Antibody Fv substitutions against a phage TMhelix containing protein

The starting design is a 229-residue antibody Fv that sits across several strands and adjoining loops of its target, a TMhelix containing protein from unclassified Caudoviricetes. All structures and outcomes here are computed, and none is measured.

Target sequence, possibly one domain of the protein: MVAGHRNMAFMSARSIVDNATSGATHYFSGRYYQVFGRNVYHYCDDWHGWVSSNADDIDKMVKLSDLKESL

Starting design: VH: QVQLQQPGAELVKPGASVKLSCKASGYTLTDYIDNWVKQRPGQGLEWIGNVRSDNGYINYNEKFKNKATLTVDTSSSTAYMQLSSLTSDDSAFYYCVRRDPDDNYYWGQGTLVTVSA VL: EIVMTQAAPSVPVTPGESVSISCRSSKSYLDLDGINKVNWFLQRPGQSPQLLIYRASNRASGVPDRFSGSGSETAFTLRTSRVEAEDVGVYYCMQSVPAPYTFGSGTKLELK

Predicted structure:
């Protein structure tokens, strides 16, 4: 269970890993992220690409590499 | 202060390739992003793409995807851009531009590439 | 791709005058976490560009306090009070929210 409680949508770890956008490193609450040190981006469907994100939720994000290892 | 060192000029023949270098000095950050920018003499600025310092992940401007190849060598603090299949349209200044996570942008002095038979 | 429009290609000024330079984006940033990564650069004659303003309103280190930036959504403004001779050059806005990052066409600040 890696989705945040506020979304109430549950995605399996396998589904999150299998549906990750190319280049994603993290996941939280329905969004895929690229996190690189203090740089934070999320994938935005409206822009068809990675856009700058605030870092407010960085401590809540799940590393996809960790999630992949748990499978 | 970060300083980016680029060769001043490159004279190349049509159809050839050139590999431009951008060597950084002055700090040890590991989470920077190196951008490349084209400027024809007397004209505006055009973003080519960037590359992450940690894993080499590249964002290309689609316009340049088949023209430029971006790499970074973190052990030498050097970014590279290779331009292939050069034509006169590629004659321009090429800047490397390093962005750190605080949104500081550090510009090299640019390399003037002249494509001439 | 986001188009950044600088409607004025040049602005003639007298030293000591206050000046505003405008930049408009083709799309609003409201749906992008409120992030306004719109930057302003000055390219003085014969030099590479230098950063003046980042994130729409923050003055870069070493930039005189006569420079300021403002704006959100689609409209962004660089202001400089009491123009000096060293302020001559071309001012570019740039967005760095989605790739491809894009520059405005530039606004040349000229004396007289």
């Amino acid at each position: 269970m890696v989705a945040g409680h506020r979304n109430m949508a549950f995605m399996s770890a396998r589904s999150i890993v299998d549906n990750a956008t190319s280049g994603a490193t993290h996941y939280f609450s329905g969004r895929y992220y690229q996190v690189f040190g203090r740089n934070v981006y999320h994938y935005c469907d409206d822009w068809h690409g990675w856009v700058s994100s605030n870092a407010d939720d960085i401590d809540k994000m799940v590393k996809l590499s960790d999630l992949k290892e748990s499978l | 202060q970060v300083q980016l060192q680029q060769p001043g000029a490159e004279l190349v023949k049509p159809g050839a390739s050139v590999k431009l270098s951008c060597k950084a000095s002055g700090y040890t950050l590991t989470d920077y992003i190196d951008n490349w920018v084209k400027q024809r003499p007397g004209q505006g600025l055009e973003w080519i793409g960037n590359v992450r310092s940690d894993n080499g992940y590249i964002n290309y401007n689609e316009k340049f995807k088949n023209k430029a190849t971006l790499t970074v060598d973190t052990s030498s603090s050097t970014a590279y851009m290779q331009l292939s299949s050069l034509t006169s349209d590629d004659s321009a200044f090429y800047y490397c531009v390093r962005r750190d996570p605080d949104d500081n942008y550090y510009w090299g002095q640019g390399t003037l590439v002249t494509v001439s038979a | 791709e986001i188009v950044m429009t600088q409607a004025a290609p040049s602005v003639p000024v007298t030293p000591g005058e206050s000046v505003s330079i405008s930049c408009r984006s083709s799309k609003s940033y409201l749906d992008l976490d409120g992030i306004n990564k719109v930057n302003w650069f000055l390219q003085r004659p014969g030099q590479s560009p230098q950063l003046l303003i980042y994130r729409a309103s923050n003055r870069a280190s070493g930039v005189p306090d006569r420079f300021s930036g403002s704006g959100s959504e689609t409209a962004f403004t660089l202001r400089t009070s009491r123009v000096e001779a060293e302020d001559v050059g071309v001012y570019y806005c740039m967005q760095s929210v989605p790739a491809p990052y894009t520059f405005g066409s530039g606004t040349k600040l000229e004396l007289k």

Numbering is sequential along each chain and follows no antibody scheme. Binder residues are marked heavy or light, and unmarked residues are the target's.

Heavy D31, I33, R52 and D54 surround the target's F36, while heavy CDR3 meets R38, N39 and Y41. Light L32, V97 and P98 cover the target's hydrophobic W47 and V51. Light I35 and light K37 lie against S52, and light D33 forms a salt bridge with R31.

Mutant 1. Light D33→I on the binder: predicted binding sharply down versus the running best, which remains the start. This CDR1 aspartate pairs with R31, and with isoleucine there the Fv cannot be placed reliably. A branched hydrocarbon probably suits these polar surroundings poorly.

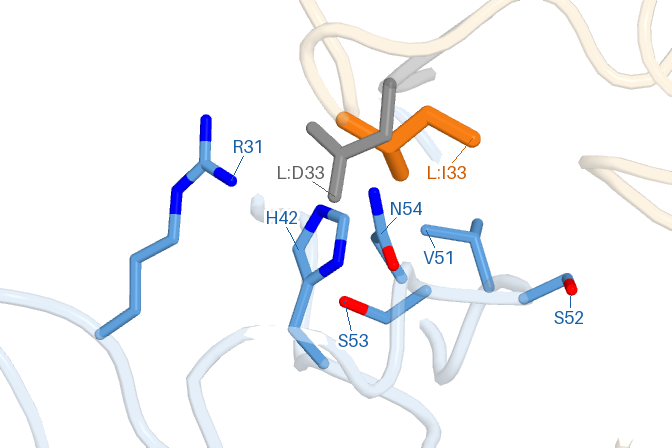
Light D33→I near R31, S53 and N54, with the old side chain gray, the new one orange and target residues blue. Dashes in these pictures mark polar contacts in a single prediction; the discussion ignores those that don't recur across predictions.

Mutant 2. If heavy S53→T and light I35→K are made, the binder is expected to bind worse. Beforehand, heavy S53 in CDR2 grazes F36, and light I35 in CDR1 rests on the target's S52 and S53. The mutant has no dependable pose, so contacts cannot show which substitution is responsible. Both are dropped.

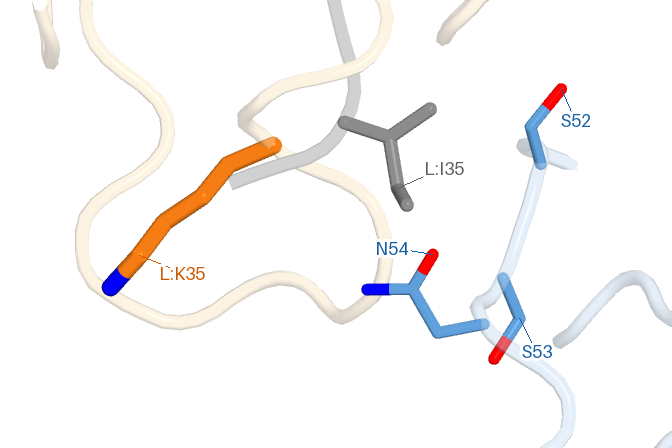
Light I35→K beside the target's S52, S53 and N54.

Mutant 3. Binding is modelled for light L32→W with light S96→E, and the pair helps. Tryptophan in CDR1 covers W47 and V51 as leucine did, plausibly with a broader surface. Light position 96 in CDR3, previously without a steady partner, now hydrogen-bonds to S52 through its backbone. Heavy R52 gains a hydrogen bond to the V35 backbone and heavy Y57 one to W50, while heavy D31 loses contacts along F36 to R38. Neither substitution is isolated, and both enter the running best.

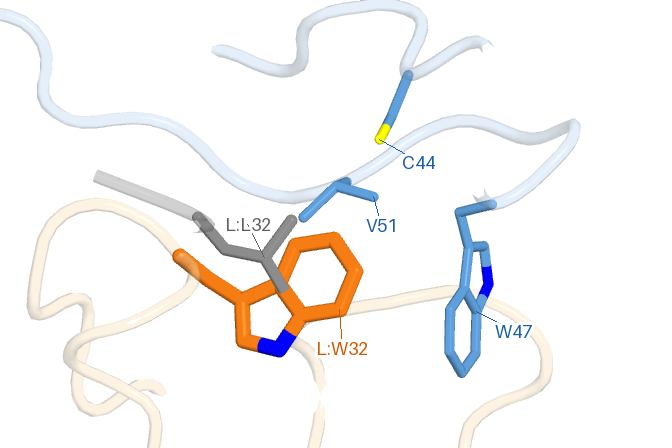
Light L32→W with C44, W47 and V51.

Mutant 4. Heavy Y57→H and light P98→L on the binder: computed binding down versus the running best. Histidine in heavy CDR2 keeps S22 and G23 but loses tyrosine's packing and hydrogen bond with W50. Leucine in light CDR3 keeps W47 but loses proline's contact with V51. Thinner coverage of this hydrophobic strand may explain the decline, and neither is kept.

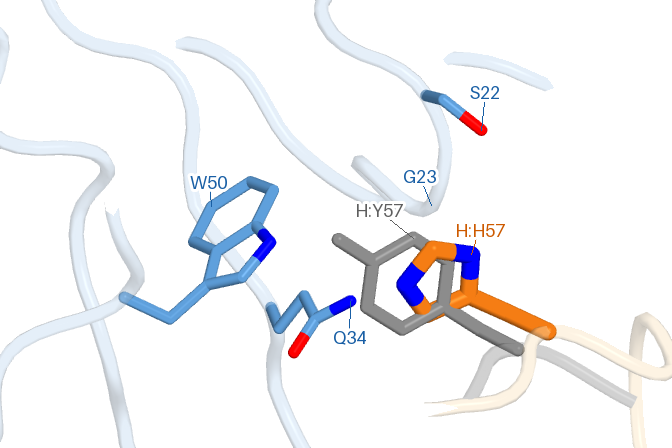
Heavy Y57→H with S22, G23, Q34 and W50.

Mutant 5. If light R55→Y is made, the binder is predicted to bind about equally well. Both side chains hydrogen-bond to N39 from CDR2, which suggests that the positive charge is dispensable. The running best retains arginine.

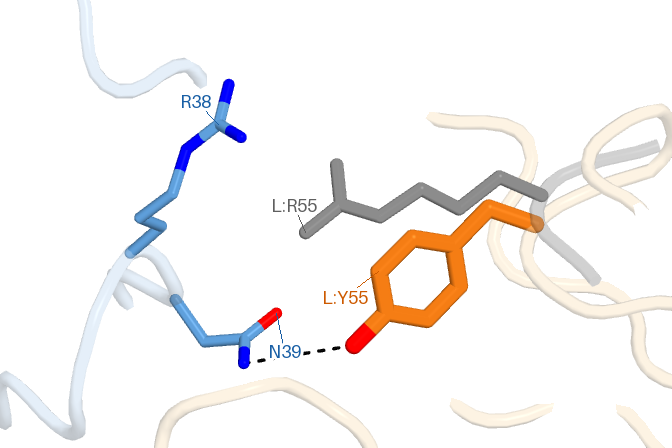
Light R55→Y beside R38 and N39.

Mutant 6. Binding is computed for light W32→R with light E96→H, which together hurt it badly. In the running best, the tryptophan lies on W47 and V51 and the glutamate's backbone bonds to S52. The mutant yields no trustworthy placement and is discarded. A charge facing the hydrophobic patch is a plausible cause, though the two effects are not separated.

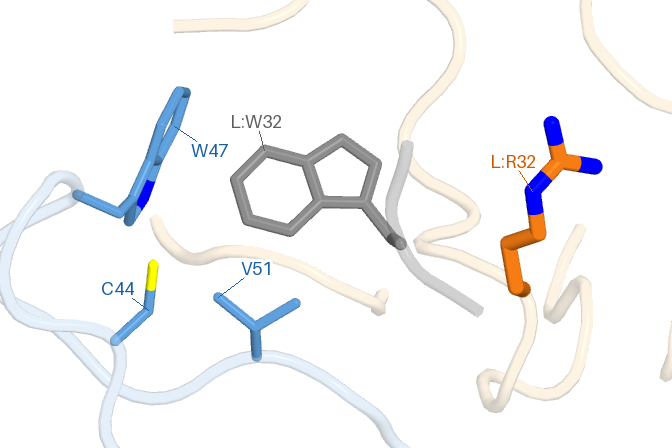
Light W32→R, laid onto the earlier design's pose, with C44, W47 and V51.

Mutant 7. Heavy Y57→F and light R55→K on the binder: predicted binding flat versus the running best. Phenylalanine still covers S22, G23 and W50 but lacks the hydroxyl to bond with W50. Lysine only brushes N39, where arginine made a hydrogen bond. Both bonds appear expendable, so the ring probably supplies most of what heavy Y57 offers. The running best stands.

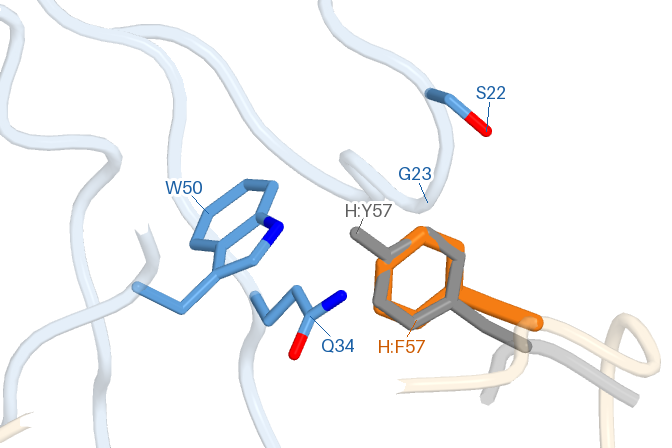
Heavy Y57→F with S22, G23, Q34 and W50.

Mutant 8. If heavy D31→G and light W32→L are made, the binder is expected to bind far worse. Heavy position 31 in CDR1 hardly reaches F36 with either residue. Leucine gives up tryptophan's seat on W47 and V51, merely skimming H42, V51 and S52. Light P98 also loses V51, and light A99 its backbone pairing with W50. These losses point toward the smaller light-chain residue, although glycine could also loosen its own loop. Neither is carried forward.

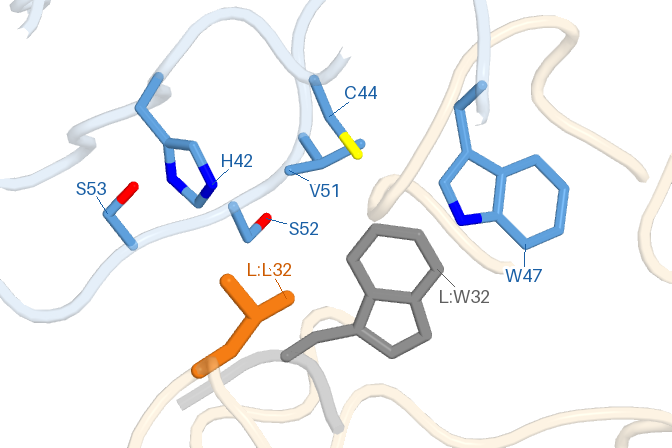
Light W32→L with H42, W47, V51 and S52.

Mutant 9. Binding is modelled for light Y101→I, which neither helps nor hurts. The CDR3 tyrosine only grazes Y41, and isoleucine has no consistent partner. Elsewhere, heavy R52 gains packing against F36, while the salt bridge from light D33 to R31 is among the losses, hinting that this bridge is not essential. The running best is unchanged.

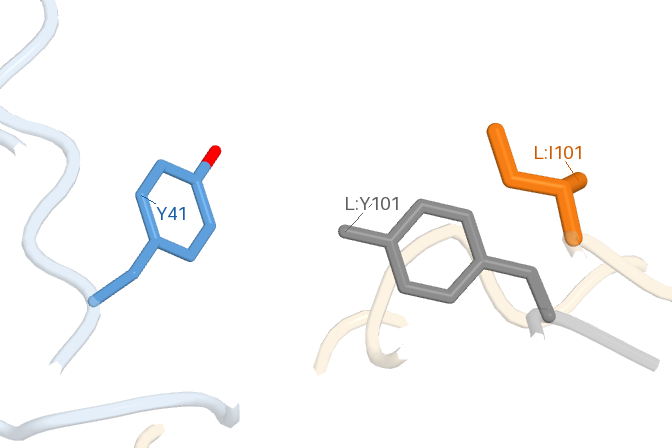
Light Y101→I near Y41.

Mutant 10. Light P98→F on the binder: predicted binding up versus the running best. Proline touches W47 and V51, whereas phenylalanine reaches G49 and W50 as well. The broad ring likely fills out this hydrophobic surface, which leucine did not do in mutant 4. Light K37 also trades its hydrogen bond to N39 for one to the V40 backbone. This becomes the running best.

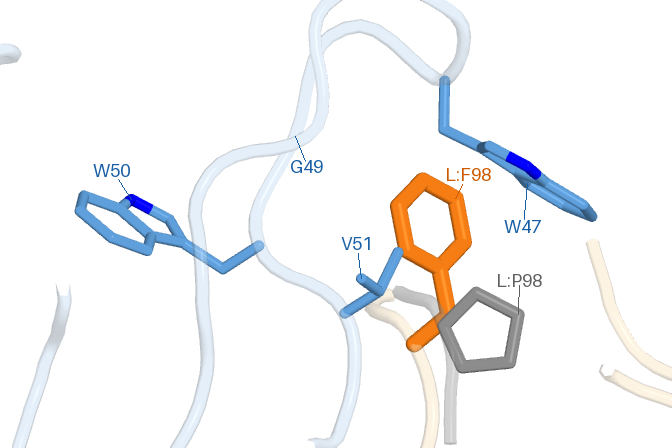
Light P98→F with W47, G49, W50 and V51.

Mutant 11. If heavy Y57→D is made, the binder is predicted to bind worse. Tyrosine rests on S22 and G23 in the running best, but aspartate finds no lasting contact and the pose shifts. Heavy D31 regains its early contacts, while heavy R52 and heavy D103 lose hydrogen bonds to V35 and N39, respectively. A short, charged side chain apparently cannot replace the ring as a support, so tyrosine stays.

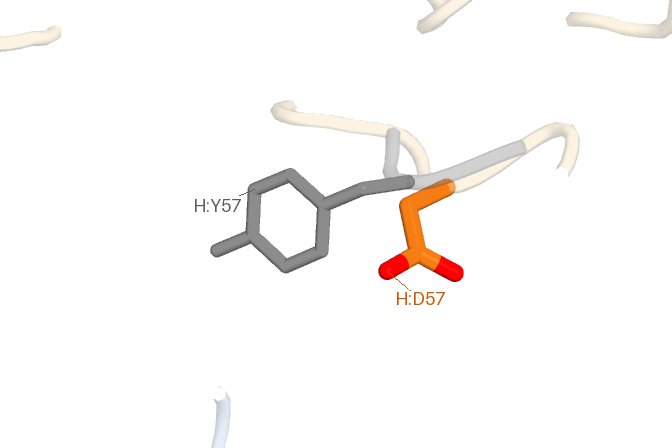
Heavy Y57→D, with the old binder laid onto the new pose and no target residue close enough to draw.

Mutant 12. Binding is computed for heavy R99→Q with light E96→H, and the pair helps. Glutamine in heavy CDR3 stays against F36 but gives up arginine's hydrogen bond to N39. The light E96 backbone by now bonds to Y41; histidine keeps that bond and adds one from its side chain. Heavy Y57 also reaches Q34, and the light G34 backbone bonds to S52. The added polar contacts may outweigh the loss, but credit belongs to the pair, and both are kept. Histidine's acceptance here makes arginine the likelier problem in mutant 6.

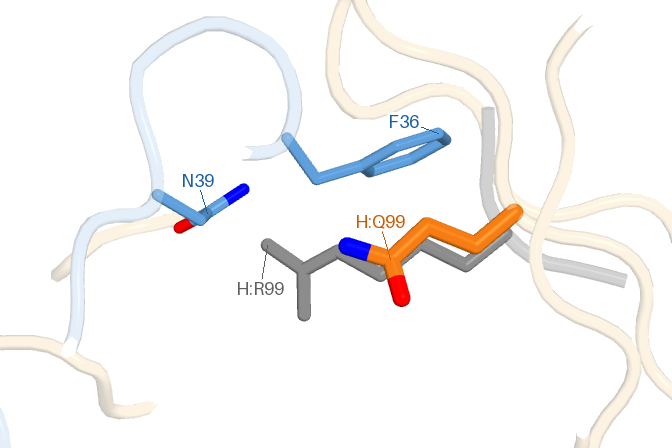
Heavy R99→Q beside F36 and N39.

Mutant 13. Heavy Y32→T and heavy D54→E on the binder: modelled binding flat versus the running best. Threonine in CDR1 skims F36 just as tyrosine did, and glutamate in CDR2 loses aspartate's faint touch on T25. Both positions seem peripheral in this pose, and neither substitution is adopted.

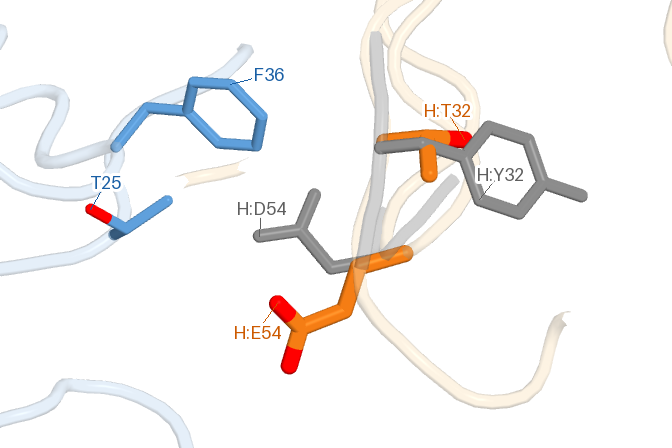
Heavy Y32→T and heavy D54→E with T25 and F36.

Mutant 14. If heavy D103→L and light D33→Y are made, the binder is expected to bind far worse. Leucine in heavy CDR3 cannot make aspartate's hydrogen bond to N39. Light D33 now lies against the target's S53 and N54 and bonds to the latter, whereas tyrosine keeps only the packing against N54. Together with mutant 1, this suggests that light position 33 favors a small polar residue, though either substitution could contribute. Both aspartates stay.

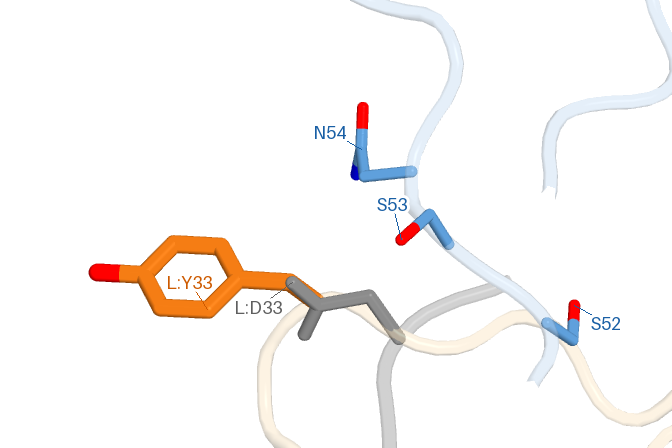
Light D33→Y beside the target's S52, S53 and N54.

Mutant 15. Binding is modelled for heavy D31→N with heavy Y57→R, which together hurt it greatly. Asparagine sits more fully against F36 than aspartate did. Arginine, however, retains only G23, giving up tyrosine's contacts with S22, Q34 and W50, and heavy N55 loses its bond to the G23 backbone. The missing ring is the likelier cause, in line with mutant 11. The pair is dropped.

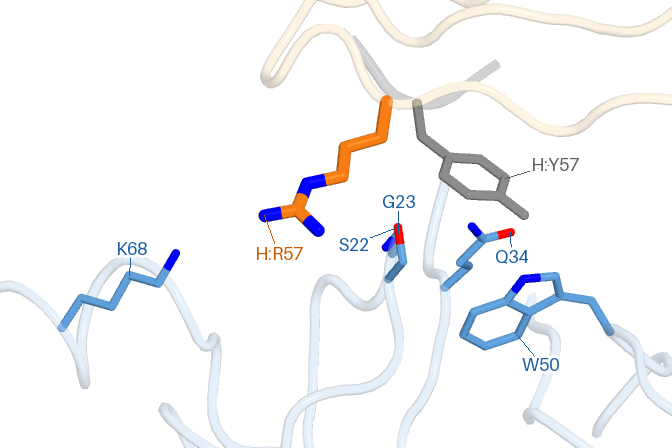
Heavy Y57→R with S22, G23, Q34, W50 and K68.

The overall best is mutant 12, which carries heavy R99→Q and light L32→W, S96→H and P98→F relative to the start. It is predicted to bind far better than the starting design, with a confidently modelled interface.

Final design: VH: QVQLQQPGAELVKPGASVKLSCKASGYTLTDYIDNWVKQRPGQGLEWIGNVRSDNGYINYNEKFKNKATLTVDTSSSTAYMQLSSLTSDDSAFYYCVRQDPDDNYYWGQGTLVTVSA VL: EIVMTQAAPSVPVTPGESVSISCRSSKSYLDWDGINKVNWFLQRPGQSPQLLIYRASNRASGVPDRFSGSGSETAFTLRTSRVEAEDVGVYYCMQHVFAPYTFGSGTKLELK

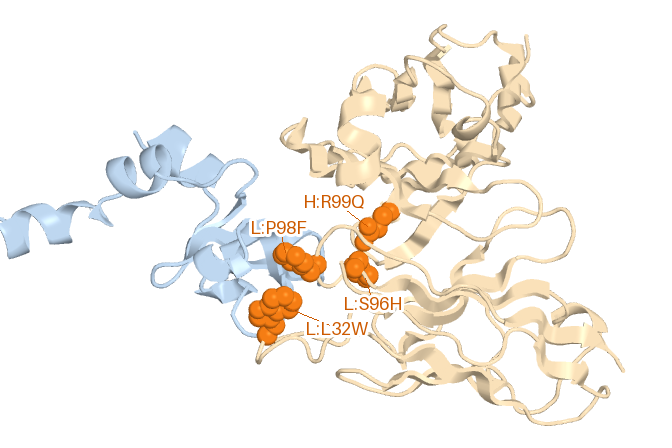
The whole final complex, with the target pale blue, the binder pale orange and side chains that differ from the start as orange spheres.

The predictions favor large aromatic side chains around the target's W47, W50 and V51: tryptophan at light 32, phenylalanine at light 98, and tyrosine at heavy 57, where phenylalanine also appears acceptable. Heavy I33, Q99 and P101 enclose a second hydrophobic point, the target's F36.

Around these, the predictions favor polar partners: light H96 for Y41, heavy D103 for N39, light D33 for N54, and light K37 for S52 and nearby backbone. Heavy R52 and heavy N55 also bond to target backbone. Light 55 and 101 and heavy 32 and 54 tolerate the substitutions tried without gain. The predictions disfavor shrinking the aromatic anchors, exchanging them for charged residues, or replacing the hydrogen-bonding aspartates with bulky hydrophobic side chains, most clearly at light 33.